# Mutations in a nanobody designed against an Anoxybacillus CZB domain-containing protein

Target, the CZB domain-containing protein from Anoxybacillus: MIVGYETVRPEDVASHYQCRLGKWYFDEQTKKQLQGTPAYEKLNAPHERVHIAAKKAAEAYAKGDLKGAEAQLIELEQASIEVIRLIDELIEKVEKERTFETHLA

Starting nanobody, numbered sequentially along the chain: QVQLVESGGGLVQAGGSLRLSCAASGSALIFYDVGWYRQAPGKQRDFLAVIAGNGDTDYADSVKGRFTISRDNAKNTAYLQMNSLKVEDTAVYYCAAELIFGNRLDYWGQGTQVTVSS

Modelled complex:
Amino acid sequence: MIVGYETVRPEDVASHYQCRLGKWYFDEQTKKQLQGTPAYEKLNAPHERVHIAAKKAAEAYAKGDLKGAEAQLIELEQASIEVIRLIDELIEKVEKERTFETHLA
Amino acid sequence: QVQLVESGGGLVQAGGSLRLSCAASGSALIFYDVGWYRQAPGKQRDFLAVIAGNGDTDYADSVKGRFTISRDNAKNTAYLQMNSLKVEDTAVYYCAAELIFGNRLDYWGQGTQVTVSS
């Protein structure tokens, strides 16, 4: 985690994740296909946690508060793991539905 | 986890058109950004185009206006429409997919040959 922090500035990480995941999450085709799926509905909270933690890590780093920055990077990692877990769950669910629909067609 | 297979390559006269397909299996493309790349013998692999999970696109300057990337999530397939082909477009064309969030692991197809004759 610290290596990723030093490789990519915290504010760049936050902006990147917010742009990609947020644009995907709120896209109308994504909503149309995935709304109502529990894992999709649960994504918003940890996505928000990733954004907030990245912002707080950047603020702490700018002030020279390395302990505060490290604490926020730990929270970032935890929230990111939850996002990845939910995306994996979504992928599995969608693949089961596609296989089932194929057999019925 | 996702497997990609390109098709649609072949021999074409300069000025002609081809449409490449990138068929995905093992996962749904709605979770991925998809890109097209090419590699001519003795050269590095070049970026051509990307289509994001939300449909946003971007192109390398060398193909802008001639190539169009698209996707059909219902068919789990991405496409590269190539128009006004030139001998310089001769290469092996690859599609690649990157998950919209999480690890940065890219998945690559095996490639399809495009040969443009004069």

All structures and effects on binding described here came from computation, not experiment.

## 1. D56Q/F101I

Binder Asp56 (CDR2) and Phe101 (CDR3) had no assignable contacts, because the starting nanobody could not be placed reliably. Adding D56Q/F101I was predicted to make no real difference to binding, and the parent sequence was kept. The placement remained uncertain, allowing no structural explanation.

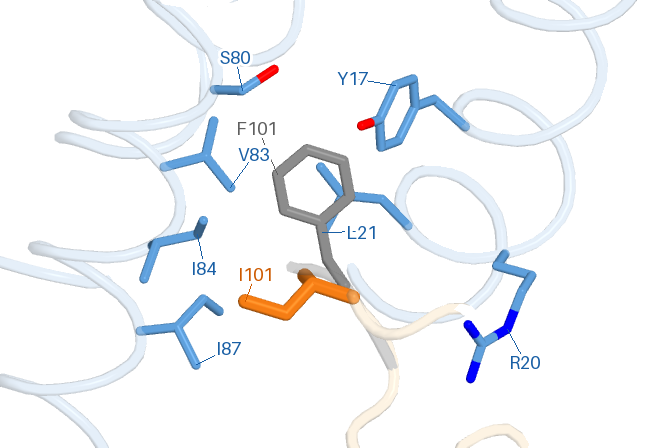
F101I is shown near target Leu21, Ile84 and Ile87, with the old side chain gray, the new one orange and target residues blue. The close-ups each come from a single predicted structure, whose polar contacts are dashed; the text follows the consensus of the predictions, so the two can differ.

## 2. F101Y

This mutation added a hydroxyl to binder Phe101, which still lacked defined partners. Introduced into the nanobody, F101Y was a predicted improvement for binding and entered the parent sequence. Tyr101 lay against target Leu21, Ser80, Val83, Ile84 and Ile87 and hydrogen-bonded to Ser80. The polar group probably helped orient the ring on this largely nonpolar surface.

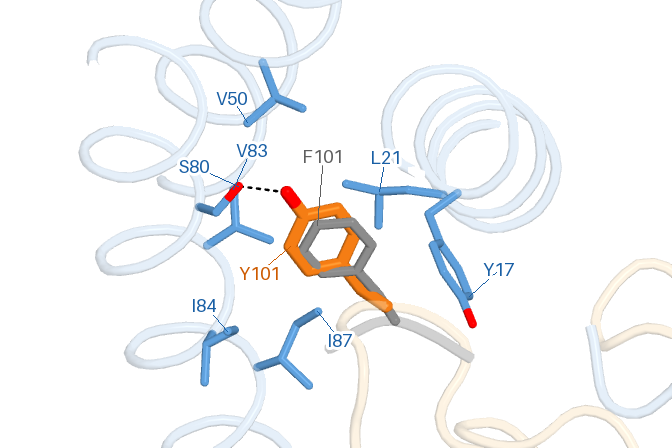
F101Y is shown with target Leu21, Ser80, Val83, Ile84 and Ile87.

## 3. L99W

Binder Leu99 (CDR3) formed a backbone hydrogen bond with target Arg20. L99W was computed to be strongly unfavorable for binding and was discarded. The design had no reliable placement, perhaps because the bulky indole could not fit while the loop stayed against Arg20.

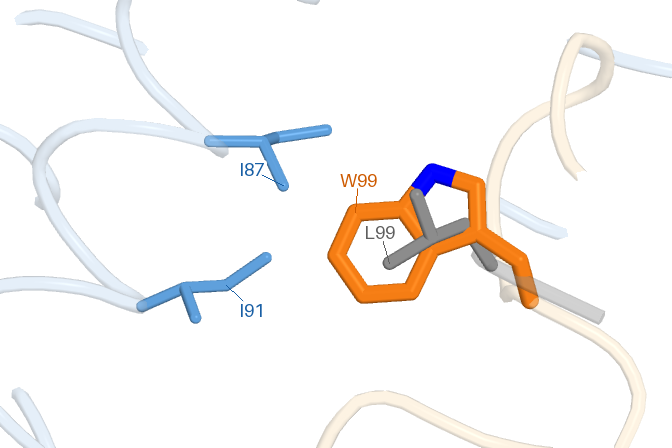
L99W is shown with target Ile87 and Ile91.

## 4. N103A

Binder Asn103 (CDR3) rested against target Tyr17 and hydrogen-bonded to it. Carrying N103A, the nanobody was predicted to bind worse than the parent sequence, which was retained. Ala103 only grazed Tyr17, and a new contact between binder Val50 and target Ile2 apparently did not compensate for the lost amide.

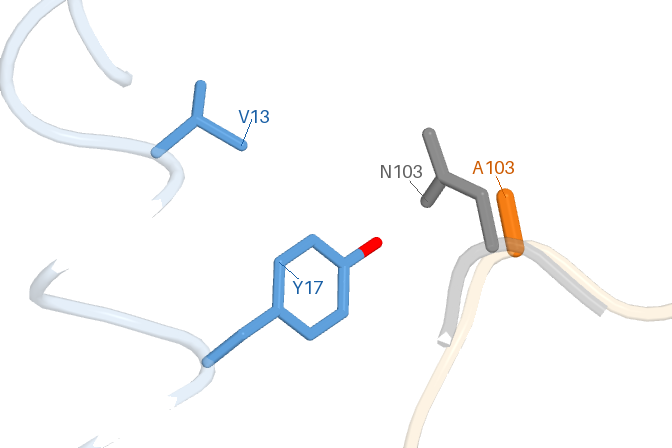
N103A is shown with target Val13 and Tyr17.

## 5. G26Y

Binder Gly26 (CDR1) made marginal contact with target Glu95. Adding G26Y was expected to leave binding much the same, and it was not adopted. Tyr26 merely brushed target Glu95, Arg98 and Thr99. Binder Gln1 and Ser27 gained contacts with Glu95, possibly offsetting a lost salt bridge between binder Arg104 and target Asp88.

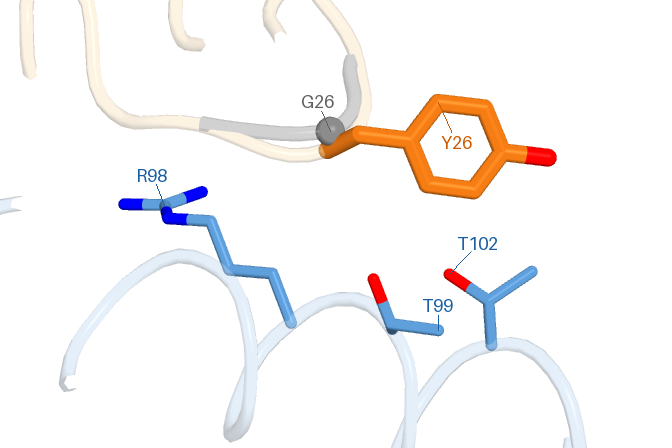
G26Y is shown near target Arg98, Thr99 and Thr102, with the old binder superposed on the new pose.

## 6. G102I

Binder Gly102 (CDR3) lightly touched target Tyr17. Introduced here, G102I was a large setback for predicted binding and was dropped. No dependable binding mode remained. The loop may need glycine's flexibility, or lack room for a branched side chain.

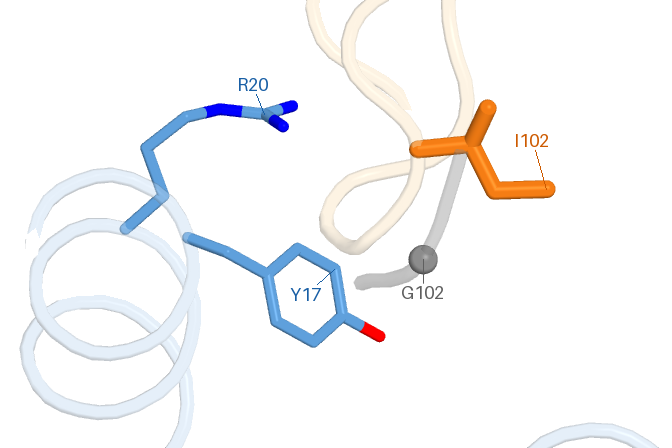
G102I is shown with target Tyr17 and Arg20.

## 7. Y101V

Binder Tyr101 covered the target patch around Leu21 and Ile84 and hydrogen-bonded to Ser80. Y101V was unfavorable for modelled binding, so tyrosine stayed. Val101 scarcely reached target Leu21 and Ile87, and binder Asn73 lost its hydrogen bond to target Gln29. Valine presumably lacked both the reach and the polarity suited to this site.

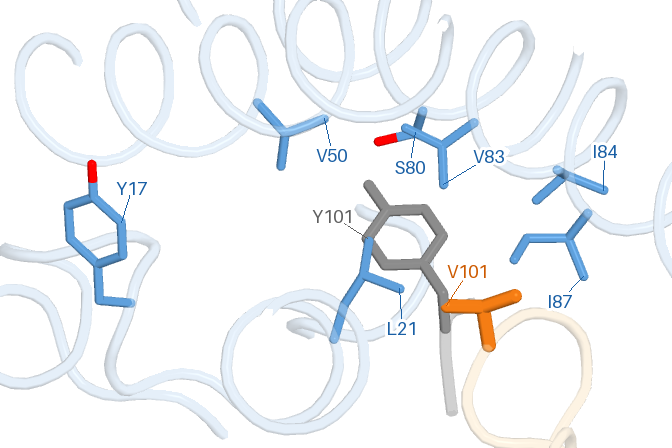
Y101V is shown with target Leu21, Ser80, Ile84 and Ile87.

## 8. Y101H

This mutation placed a smaller polar ring where binder Tyr101 met target Leu21, Ser80, Val83, Ile84 and Ile87. Carrying Y101H, the nanobody was predicted to bind like the parent sequence, which was kept. His101 contacted Ile84 and Ile87 and hydrogen-bonded to target Asp88. Binder Arg104 lost its bridge to Asp88, while binder Gln1 and Ser27 engaged target Glu95. Comparison with phenylalanine and valine suggested that the site preferred a ring capable of hydrogen bonding.

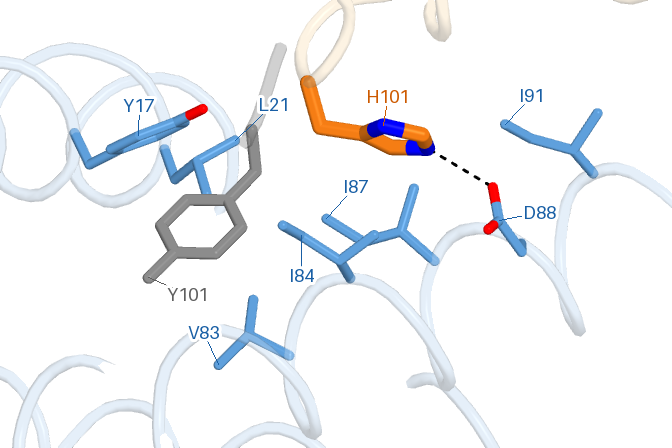
Y101H is shown with target Ile84, Ile87 and Asp88.

## 9. G26A/D33T

In CDR1, binder Gly26 grazed target Glu95, and binder Asp33 formed a salt bridge with target Arg20. Adding G26A/D33T left predicted binding about the same, and neither mutation was kept. Ala26 still grazed Glu95, while Thr33 only brushed target Ile2. Binder Leu99 lost its backbone bond to Arg20, and binder Ile30 gained contact with target Gln29. The contacts did not explain why both losses at Arg20 were tolerated.

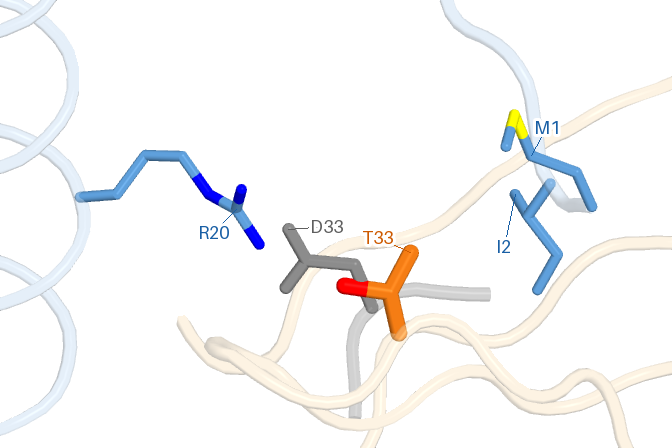
D33T is shown with target Met1, Ile2 and Arg20.

## 10. I100V

Binder Ile100 (CDR3) leaned on target Trp24. Introduced into the parent sequence, I100V was a predicted setback for binding and was rejected. The nanobody could no longer be positioned with confidence, suggesting that isoleucine's extra carbon helped seat the loop against the indole.

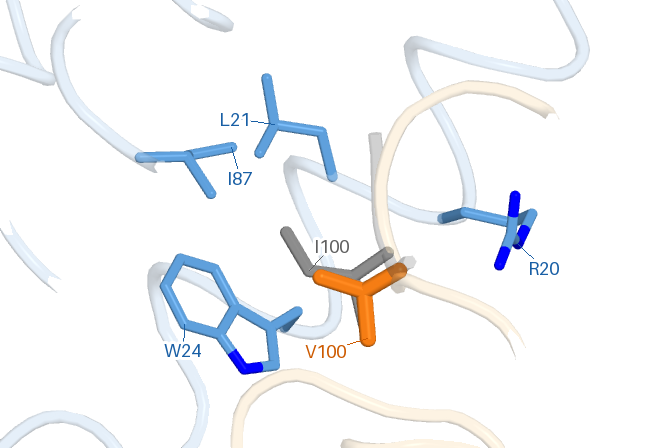
I100V is shown with target Arg20, Leu21, Trp24 and Ile87.

## 11. F31D

Binder Phe31 (CDR1) sat among target Trp24, Leu34, Leu90, Ile91 and Val94. F31D was highly unfavorable for computed binding and was not retained. No trustworthy pose emerged. Aspartate probably forfeited the aromatic packing and brought a charge that would be costly to bury in this hydrophobic pocket.

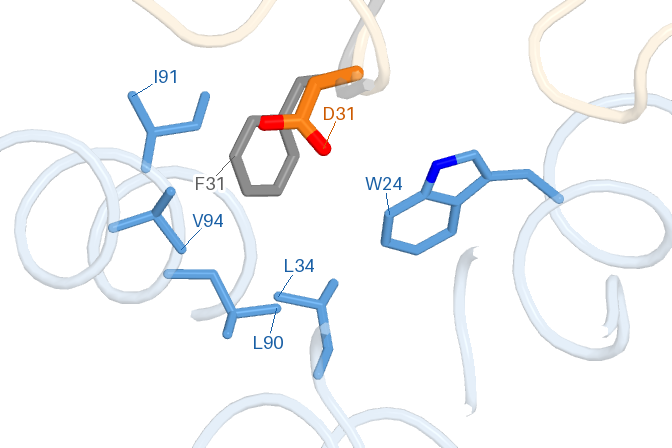
F31D is shown superposed on the earlier pose, with target Trp24, Leu34, Leu90, Ile91 and Val94.

## 12. G35A/D56E

Binder Gly35 (CDR1) just reached target Ile2, and binder Asp56 formed a salt bridge with target Lys23. Carrying G35A/D56E, the nanobody was expected to bind like the parent sequence, which remained unchanged. Ala35 had no persistent contact, while Glu56 lay along Lys23 and kept the bridge. The pose shifted, with binder Tyr101 leaving target Leu21 and Ser80 and binder Gln1 and Ser27 engaging target Glu95. These gains and losses may have balanced.

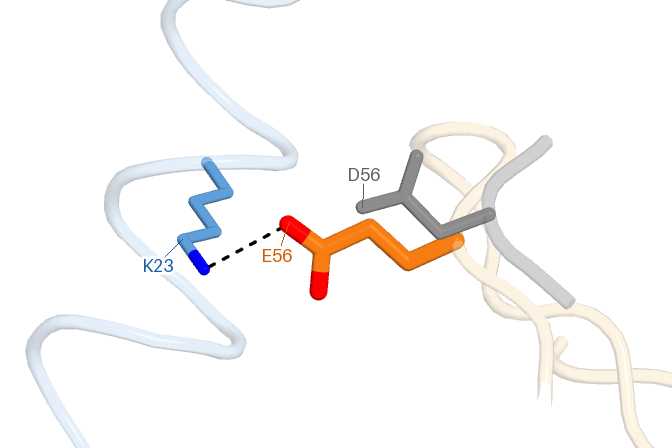
D56E is shown with target Lys23.

## 13. E98R/N103D

In CDR3, binder Glu98 contacted target Ile2, and binder Asn103 hydrogen-bonded to target Tyr17. Adding E98R/N103D was predicted to tighten binding, and this design became the parent sequence. Binder Arg98 lay near the like-charged target Arg20, and Asp103 had no stable target partner, so neither contact explained the gain.

The loop may instead have settled more favorably. Binder Ile100 gained packing with target Leu21 and Ile87, while binder Tyr101 left Leu21 and switched its hydrogen bond from target Ser80 to Asp88. Binder Asn73 lost its bond to target Gln29. Neither mutation could be credited separately.

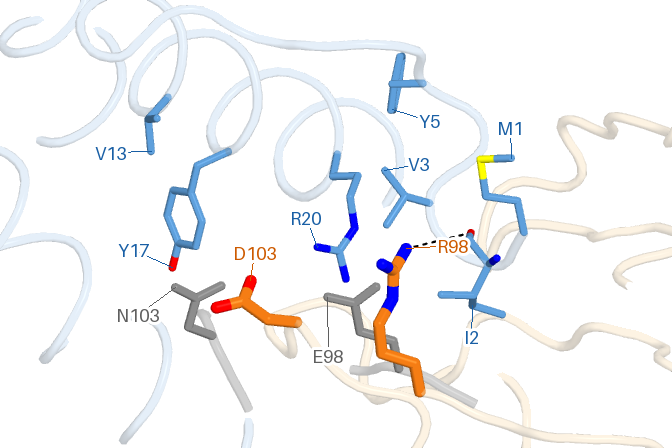
E98R/N103D is shown with target Ile2, Tyr17 and Arg20.

## 14. G26P/I100G

Binder Gly26 skimmed target Glu95, while binder Ile100 contacted target Leu21, Trp24 and Ile87 and made a backbone hydrogen bond to Arg20. Introduced together, G26P/I100G set predicted binding back and were discarded. Pro26 pressed against Glu95 and formed a backbone hydrogen bond with target Arg98, but Gly100 kept only the Arg20 bond. Binder Leu99 and Tyr101 lost hydrogen bonds while gaining some packing. Removal of the isoleucine side chain was the likelier cause, given I100V, although it was not tested alone.

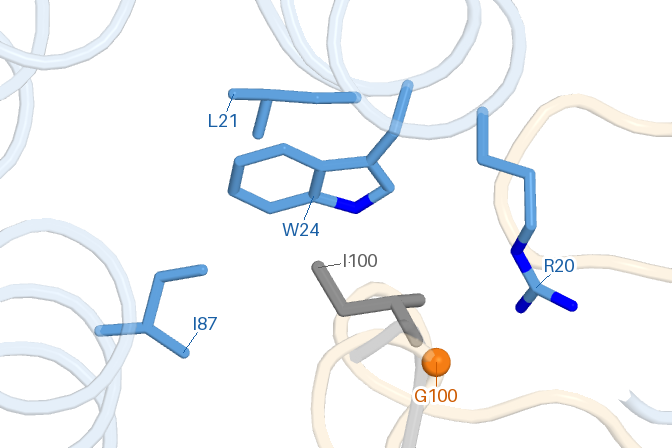
I100G is shown with target Arg20, Leu21, Trp24 and Ile87.

## 15. F31Y

This mutation added a hydroxyl to binder Phe31, within the pocket formed by target Trp24, Leu34, Leu90, Ile91 and Val94. F31Y was predicted to be strongly unfavorable for binding, and phenylalanine stayed. Tyr31 kept these partners except Val94, and binder Ile100 lost contact with target Ile87. Such modest changes hardly accounted for the large effect, which may have reflected burial of an unpaired hydroxyl.

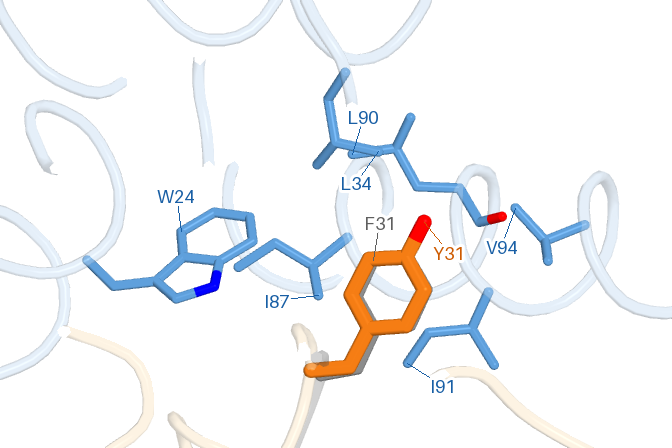
F31Y is shown with target Trp24, Leu34, Leu90, Ile91 and Val94.

## 16. V50G

Binder Val50 (CDR2) had no consistent target contact. Carrying V50G, the nanobody matched the parent sequence in predicted binding, and the mutation was not adopted. Gly50 also lacked a partner, though binder Ser27 and Ile30 gained contacts with target Glu95 and Gln29, respectively. The valine side chain apparently contributed little.

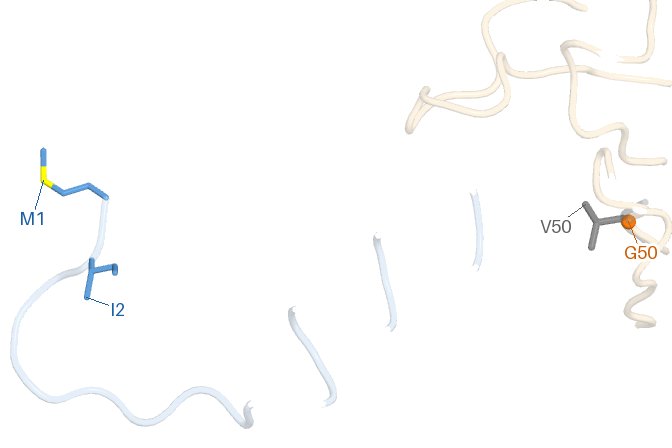
V50G is shown with target Met1 and Ile2.

## 17. I30M

Binder Ile30 (CDR1) made a backbone hydrogen bond to target Trp24 and rested on Gln33. Adding I30M was expected to strengthen binding, and it joined the parent sequence. Met30 preserved both interactions and also reached target Thr30 and Leu34. Its longer, unbranched side chain probably fitted the rim of the hydrophobic pocket more closely.

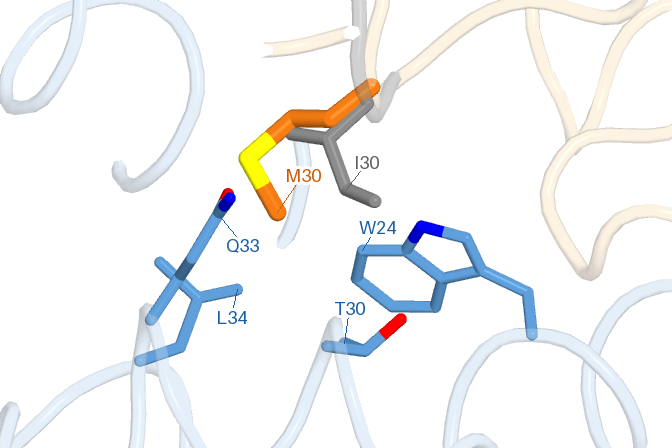
I30M is shown with target Trp24, Thr30, Gln33 and Leu34.

## 18. A28V

Binder Ala28 (CDR1) made only glancing contact with target Val94, Glu95 and Arg98. Introduced into this nanobody, A28V was a setback for computed binding and was rejected. Val28 packed against all three, and binder Ser27 and Asn73 gained hydrogen bonds to target Glu95 and Arg98, respectively. These added contacts did not explain the decline, though the branched side chain may have crowded the loop.

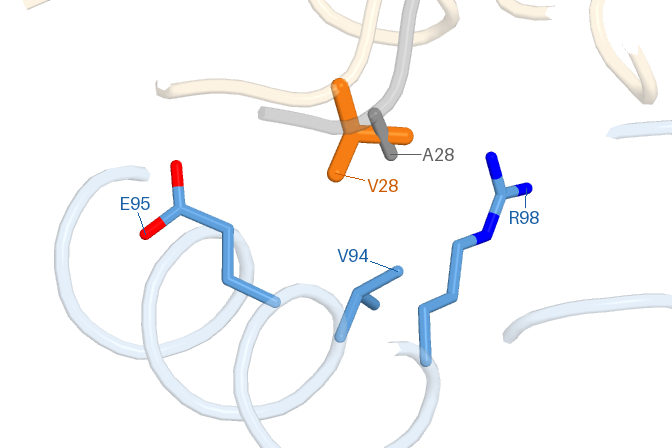
A28V is shown with target Val94, Glu95 and Arg98.

## Final design and target preferences

The best design was design 17, which carried I30M/E98R/F101Y/N103D. It had a confidently modelled interface and was predicted to bind far better than the starting nanobody.

Final sequence: QVQLVESGGGLVQAGGSLRLSCAASGSALMFYDVGWYRQAPGKQRDFLAVIAGNGDTDYADSVKGRFTISRDNAKNTAYLQMNSLKVEDTAVYYCAARLIYGDRLDYWGQGTQVTVSS

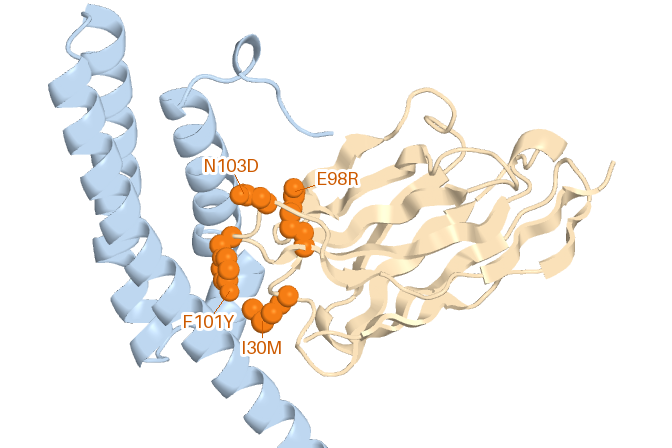
The final complex is shown with the target pale blue, the binder pale orange and side chains differing from the start as orange spheres.

The predictions favored a binder that covered the target's hydrophobic helical surface with CDR1 and CDR3. This called for a nonpolar ring at binder position 31, in the pocket beside target Trp24, and a flexible methionine at binder position 30 along its rim. In CDR3, they favored isoleucine at 100 and a hydrogen-bonding ring at 101, against target Ile84, Ile87 and Asp88. Binder Leu99, Ile100 and Gly102 held target Arg20 through backbone hydrogen bonds, and binder Arg98 and Asp103 were favored as a pair. Binder Asp33 and Asp56 formed salt bridges with target Arg20 and Lys23, respectively, although the first appeared dispensable in an earlier design.

The predictions argued against a charge or hydroxyl at binder position 31, shorter side chains at 100, purely nonpolar ones at 101, and added bulk at 28, 99 or 102.